Tuning a nanobody against a bacterial DUF433 protein

The target is a bacterial DUF433 domain-containing protein, or possibly one domain of it. The site is mostly helical, with leucines, valines and other small residues lying among charged side chains.

Target sequence: MTNPLLARITSDPAIFGGKPIIRGQRFAVEHLLGYLSAGMSEAELLEQFPFLEPDDVKAALLYAGKLSGMTRMSGAAVGAASEEAEAPAR

Starting nanobody: QLQLVESGGGLVQAGGSMRLSCAASGSISILIMGWHRQAPGKQRELVAAIAGDITIYDDSVKGRFTISRDNTKNTVYLQMNSLKVEDTAVYYCARIRLSSGTLTSYWGQGTQVTVSS

Predicted starting complex, target first:
């Protein structure tokens, strides 16, 4: 079952290497979440980025929340102490 | 390292209410926080998330559950009303972080919620 909001989250290999982006725009989910984590309000975010819609902000949060519930998070048991450090093949 | 401790779970009759708490060991004011749950034999699923003044809910709990937080107490809450037997699960508080395309989540120990008919 797919929440209609999640259709707003797209990817394009030519944009940020295929990272999740908002409706094909050059604006990643992680950029949006980063502004929220810096303390920017929804109102300020929508004002600063006129192409954004209220449902885009909700979609980004829903996307991150649903992914956090999956077992896909890398290094969860092992890498918890290393934070964001992935141990890539190199 | 952020520590998360859930509390407030227990046994409640269907139709009842319960509030879960998640005490954090540090500031959560700018963090993206969420509640997830895992019923027996099922995958862990998102219930609600909060970022700044923005909240989102899984469709199964909209109108019945409310996520909130008190930044002065570094605590996230989940108010659960009109509880159903289907809400029976272990509820986990989580910090949600997406960086460089990688999702990292830190989980508490969970608190059991059992809804009896």

Numbering is sequential along each chain and follows no antibody scheme. At the start, the nanobody's CDR1 loop lies against target Leu33 and Ser37, CDR2 gathers around target Leu61, and CDR3 reaches from target Glu30 to Ser68, where the framework also makes contact. Every structure and every effect of a mutation here is computed, not measured. Each design mutates the best nanobody so far, called the baseline, and replaces it only by coming out ahead.

What happens with Ala51 to Gly in CDR2 and Ser100 to Gly in CDR3?

Result: The pair is predicted to be harmless, and the baseline stays. Gly51 loses most of alanine's contact with target Leu61, while nearby binder Asp53 gains contact with target Ser41 and Glu42. Position 100 hydrogen-bonds to target Glu30 through its backbone, so that bond survives without a side chain.

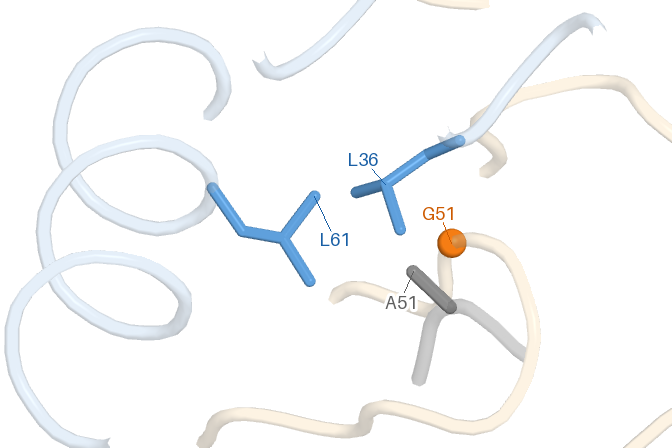
Ala51 to Gly beside target Leu36 and Leu61, with the old side chain gray, the new orange and the target blue. Throughout, dashed lines are the polar contacts of just the one model drawn; the text follows the consensus of the predictions, so the two can differ.

How about Ile30 to Gly in CDR1 with Ile54 to Val in CDR2?

Result: Predicted affinity is far higher, and this becomes the baseline. Position 30 trades side-chain packing against target Ser37 for a backbone hydrogen bond. Val54 keeps isoleucine's contacts with target Leu36, Glu42 and Val57 and adds Leu61, while binder Asp53 bonds to the target's Glu42 backbone. Smaller residues may let the loops settle closer, though neither mutation can be credited alone.

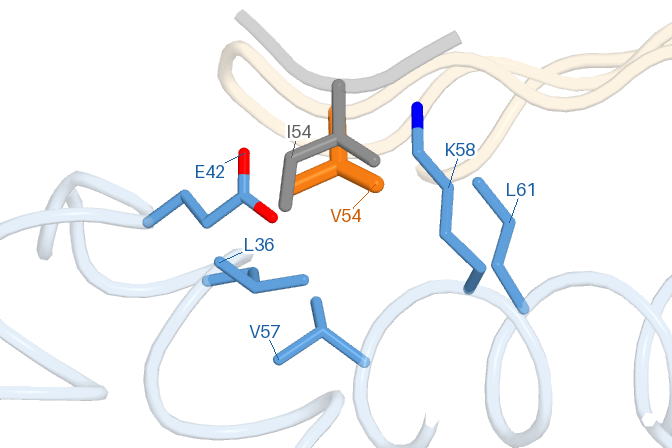
Ile54 to Val among target Leu36, Glu42, Val57 and Leu61.

What do Asp53 to Gly in CDR2 and Leu103 to Phe in CDR3 do?

Result: The design comes out behind in the prediction. Gly53 gives up aspartate's hold on target Ser41 and Glu42. Phe103 reaches target Val29, Leu33 and Tyr63 but leaves Leu67, and the nanobody shifts, breaking its Ser100 bond to target Glu30.

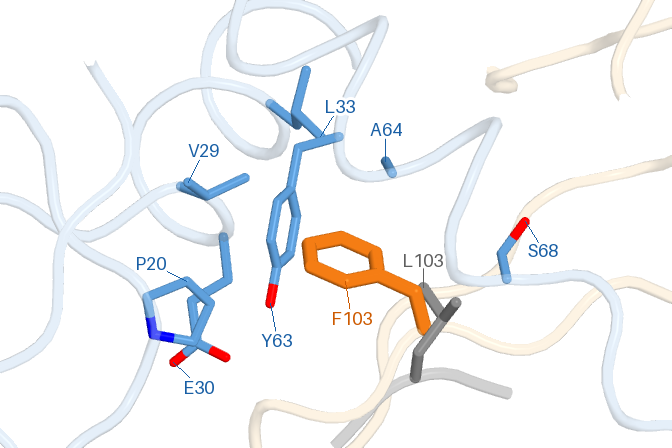
Leu103 to Phe near target Val29, Leu33, Tyr63 and Ala64.

What follows from Ala49 to Leu and Thr55 to Asp, both in CDR2?

Result: The calculation disfavors them. Leu49 extends alanine's contact with target Leu61 to Gly65. Asp55 might be expected to attract target Lys58, yet it makes no lasting contact and loses threonine's backbone hydrogen bond to that lysine.

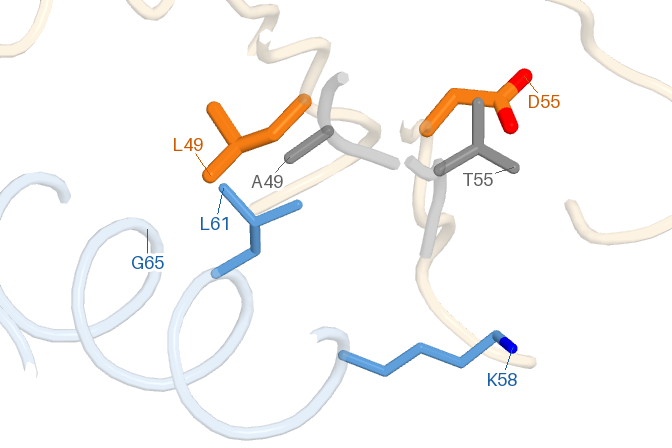
Ala49 to Leu and Thr55 to Asp with target Lys58, Leu61 and Gly65.

How does CDR3 take Gly101 to Glu and Thr104 to Arg?

Result: Predicted affinity is about the same, so neither is kept. Binder positions 100 and 101 lose their backbone bonds to target Glu30, and Arg104 only grazes target Ser74 where threonine rested on Ala85. The contacts do not explain why these losses cost so little.

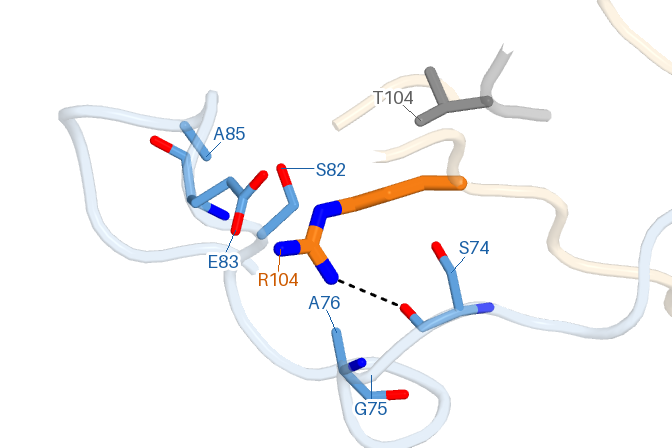
Thr104 to Arg near target Ser74 and Ala85.

What if CDR2 receives Val54 to Asn and Ile56 to Glu?

Result: This is predicted to be very harmful. Of valine's target partners, Asn54 retains only Leu36. Glu56 stays against target Leu61 and Leu62 but loses Lys58, and binder Gly30 and Asp53 lose hydrogen bonds. Polar groups probably suit this leucine-rich patch poorly, since it cannot replace the water they shed.

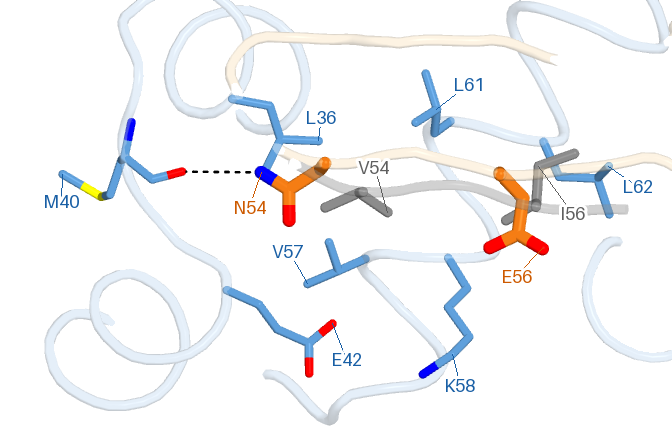
Val54 to Asn and Ile56 to Glu with target Leu36, Lys58, Leu61 and Leu62.

How do Ile32 to Gln in CDR1 and Ile96 to Leu in CDR3 fare?

Result: They come out far behind in the prediction. Gln32 exchanges nonpolar contact with target Leu33 for a hydrogen bond to Ser37. Leu96 merely brushes target Ala64 and Ser68, where isoleucine sat snugly. Leucine is the same size, so the position of the branch may matter.

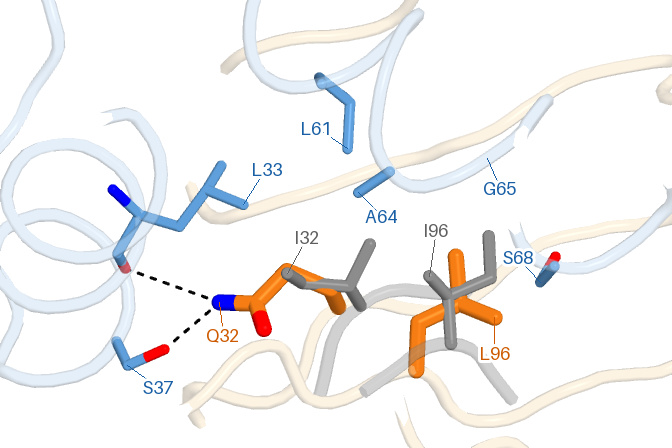
Ile32 to Gln and Ile96 to Leu with target Leu33, Ser37, Ala64 and Ser68.

What about Leu98 to Phe and Ser100 to Gly in CDR3?

Result: The design is level in the prediction, and the baseline stands. Phe98 keeps leucine's contacts with target Val29 and Glu30 and adds Pro20, Leu33 and Tyr63, while Gly100 preserves the backbone bond to Glu30. Touching more of the target need not raise predicted affinity.

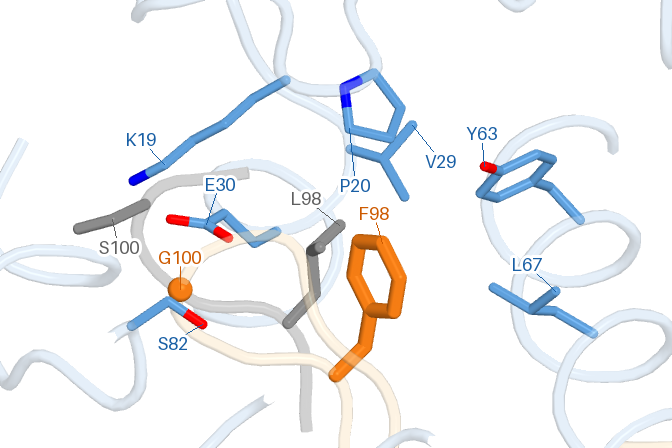
Leu98 to Phe and Ser100 to Gly with target Pro20, Val29, Glu30 and Tyr63.

What comes of Val54 to Phe in CDR2 and Thr104 to Leu in CDR3?

Result: The pair is strongly disfavored by the calculation. The nanobody cannot be placed reliably, so its new contacts are unknown. A ring may be too bulky for valine's spot among target Leu36, Val57 and Leu61, but replacing Thr104, which lay against target Ala85, could contribute.

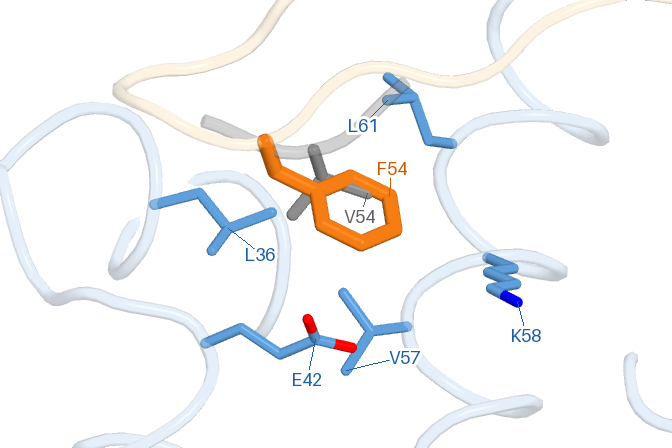
Val54 to Phe with target Leu36, Val57 and Leu61.

How does CDR3 respond to Thr102 to Arg and Ser105 to Ala?

Result: The mutations are predicted to be helpful, and both join the baseline. Arg102 loses threonine's contact with target Glu86, and Ala105 stays against target Ser68 without serine's hydrogen bond. Binder Tyr106 gains a bond to target Glu83. Arginine might suit the target's glutamate-rich tail at a distance, but the contacts give no clear explanation.

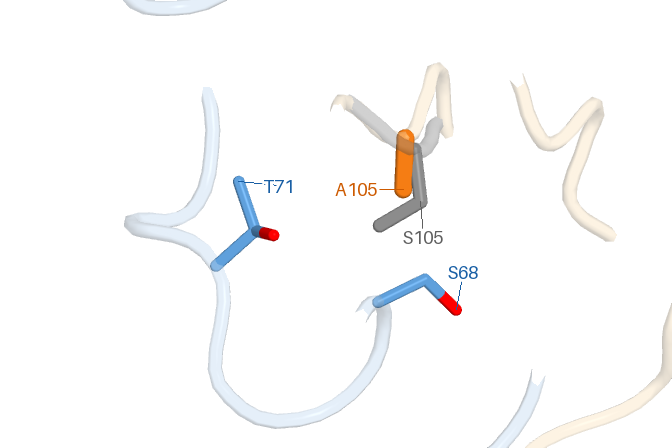
Ser105 to Ala beside target Ser68 and Thr71.

What happens when Val54 to Asn is paired with Ile96 to Leu?

Result: Predicted affinity is far lower. Again Asn54 holds only target Leu36, and Leu96 hardly meets target Ala64 and Ser68. The nanobody moves, its Asp53 lets go of target Ser41 and Glu42, and its His36 loses the bond to target Ser68. Either mutation could be responsible.

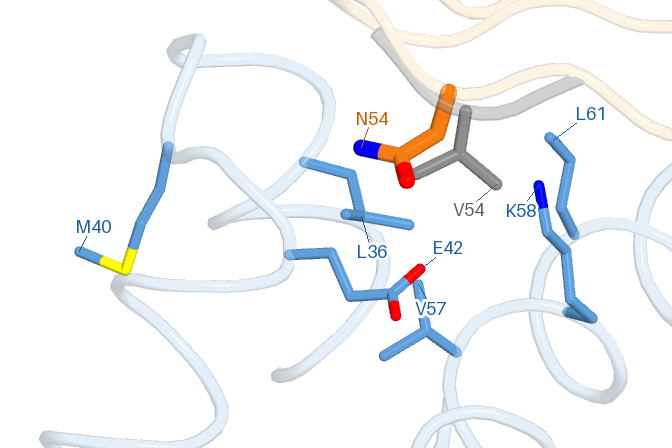
Val54 to Asn among target Leu36, Glu42, Val57 and Leu61.

What does Ile32 to Tyr in CDR1 do alongside Ser100 to Gly?

Result: The design comes out ahead in the prediction and becomes the baseline. Tyr32 keeps isoleucine's contact with target Leu33, extends to Leu61, Ala64 and Gly65, and hydrogen-bonds to the backbone of Leu61 and Gly65. Small target residues there plausibly leave room for the ring and its hydroxyl. Gly100 still bonds to target Glu30, though the pose shifts and binder Gly30 loses its bond to target Ser37.

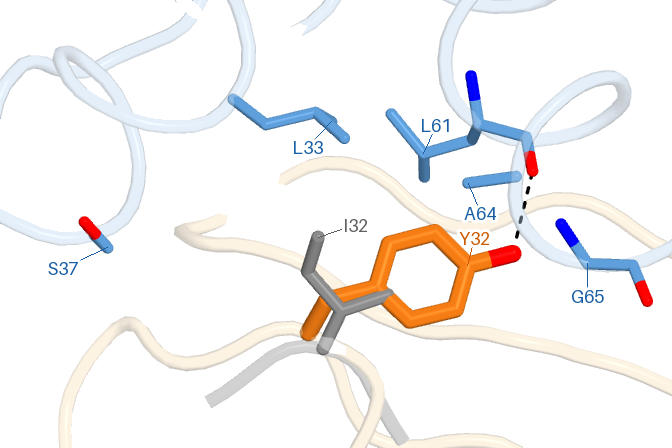
Ile32 to Tyr with target Leu33, Leu61, Ala64 and Gly65.

And Tyr32 to Ile, together with Arg102 to Ile in CDR3?

Result: This is predicted to be harmful. Ile32 reaches only target Leu33, and the previously free position 102 now skims target Glu86. Binder Gly30 regains its bond to target Ser37, without making up the difference. That supports a role for tyrosine, although arginine is removed too.

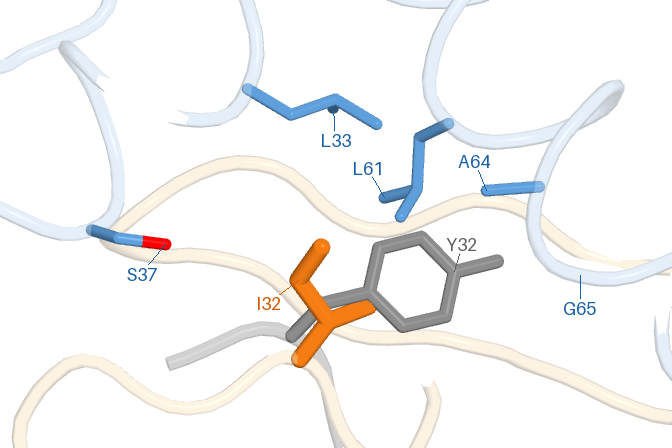
Tyr32 to Ile with target Leu33, Leu61, Ala64 and Gly65.

How do Ala51 to Val in CDR2 and Ile96 to Glu in CDR3 compare with the baseline?

Result: They fall far behind in the prediction, with no trustworthy placement of the nanobody. Ala51 lay against target Leu61 and Ile96 against target Ser68, so crowding at the first or a buried charge at the second are possible causes.

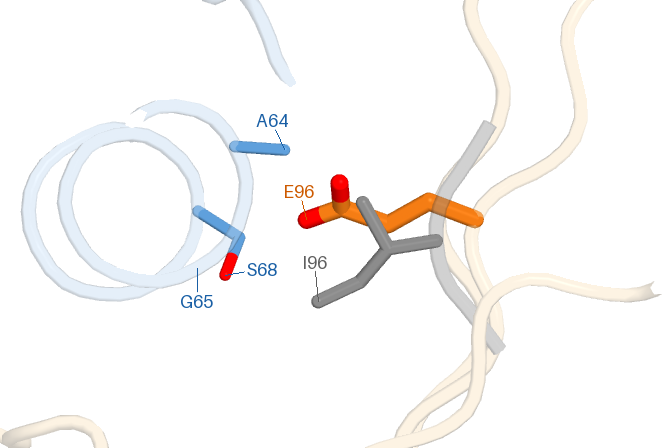
Ile96 to Glu, laid onto the baseline's pose, with target Ala64, Gly65 and Ser68.

What if Ala51 to Gly is combined with Leu98 to Phe?

Result: Predicted affinity is lower. Gly51 loosens its contact with target Leu61, Phe98 again spreads to target Pro20, Leu33 and Tyr63, and the pose changes. Each appeared in a neutral design earlier, so their effect may depend on each other or on the newer baseline.

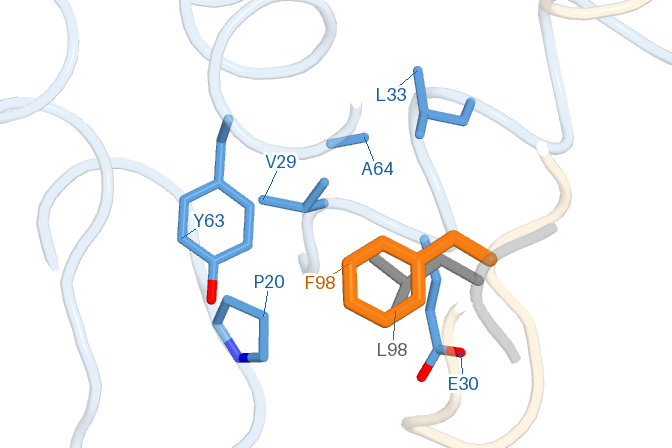
Leu98 to Phe among target Pro20, Val29, Glu30, Leu33 and Tyr63.

What about Leu31 to Asn in CDR1 and Ser99 to Ala in CDR3?

Result: The pair is predicted to be harmless but is not carried forward. Either residue at position 31 only brushes target Ser37. Ala99 makes a backbone hydrogen bond to target Glu30, which serine scarcely reached, with no evident benefit.

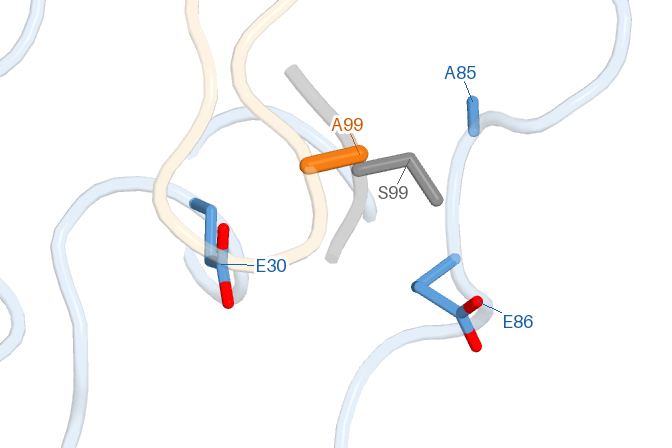
Ser99 to Ala near target Glu30, Ala85 and Glu86.

Where do Leu98 to Asn and Gly100 to Tyr in CDR3 lead?

Result: The calculation strongly disfavors them. Asn98 hydrogen-bonds to target Glu30 but loses leucine's nonpolar contact with Val29. Tyr100 drops the backbone bond to target Glu30 and only grazes Glu83 as the pose shifts. The loop may have little room for a ring at 100.

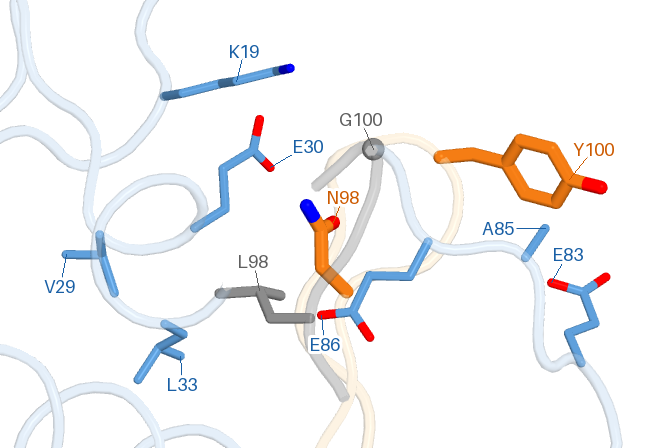
Leu98 to Asn and Gly100 to Tyr with target Val29, Glu30 and Glu83.

What is the effect of Ala51 to Phe with Gly100 to Trp?

Result: It is predicted to be very harmful. Phe51 touches target Leu36 as well as Leu61, and Trp100 leans on target Glu30 without the backbone bond. The nanobody shifts, and its Tyr32 loses target Leu33, Ala64 and the bond to Gly65, suggesting that added bulk displaces better contacts.

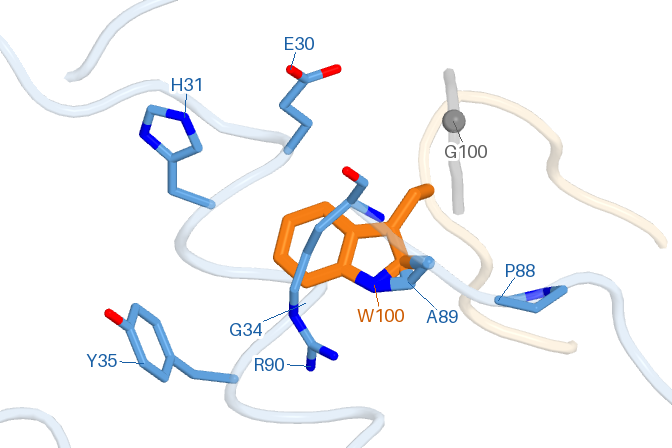
Gly100 to Trp near target Glu30, His31, Gly34 and Tyr35.

What do Gly30 to Ile and Val54 to Ile, both starting residues, do on this baseline?

Result: Predicted affinity is far lower. Ile30 presses on target Ser37 again, while Ile54 lacks valine's contact with target Val57. In the altered pose, binder Tyr32 leaves target Leu33, and binder Asp53 leaves target Ser41 and Glu42. The smaller pair is thus favored in both backgrounds tested.

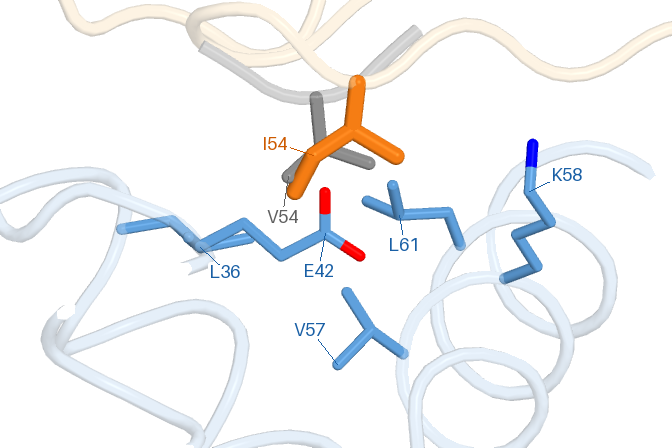
Val54 to Ile among target Leu36, Glu42, Val57 and Leu61.

The best design carries Ile30 to Gly, Ile32 to Tyr, Ile54 to Val, Ser100 to Gly, Thr102 to Arg and Ser105 to Ala. It comes out far ahead of the start in the prediction, with a confidently modelled interface.

Final nanobody: QLQLVESGGGLVQAGGSMRLSCAASGSISGLYMGWHRQAPGKQRELVAAIAGDVTIYDDSVKGRFTISRDNTKNTVYLQMNSLKVEDTAVYYCARIRLSGGRLTAYWGQGTQVTVSS

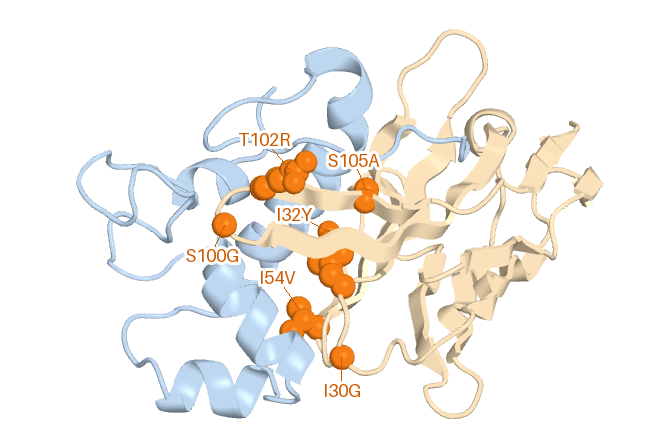
The final complex, with the target pale blue, the nanobody pale orange and side chains that differ from the start as orange spheres.

Because mutations came in pairs, the preferences at single positions are inferences. The predictions favor a binder with tyrosine at 32, spanning target Leu33 and the helix from Leu61 to Gly65, and glycine at 30 together with valine at 54. Around target Leu61 they favor nonpolar Ala51, Val54 and Ile56, with Asp53 bonding to the target's Glu42 backbone. In CDR3 they favor Ile96 and Leu103 against target Ser68, Leu98 against target Val29, and a small residue at 100 whose backbone can reach target Glu30. Arg102 with Ala105 is also favored, for less clear reasons. Framework His36, Leu46 and Trp107 contribute contacts but were never varied.

The designs to avoid, by these predictions, put polar side chains at the nonpolar positions 54, 56, 96 and 98, swap Ile96 for leucine, or crowd aromatic rings into 51, 54 or 100.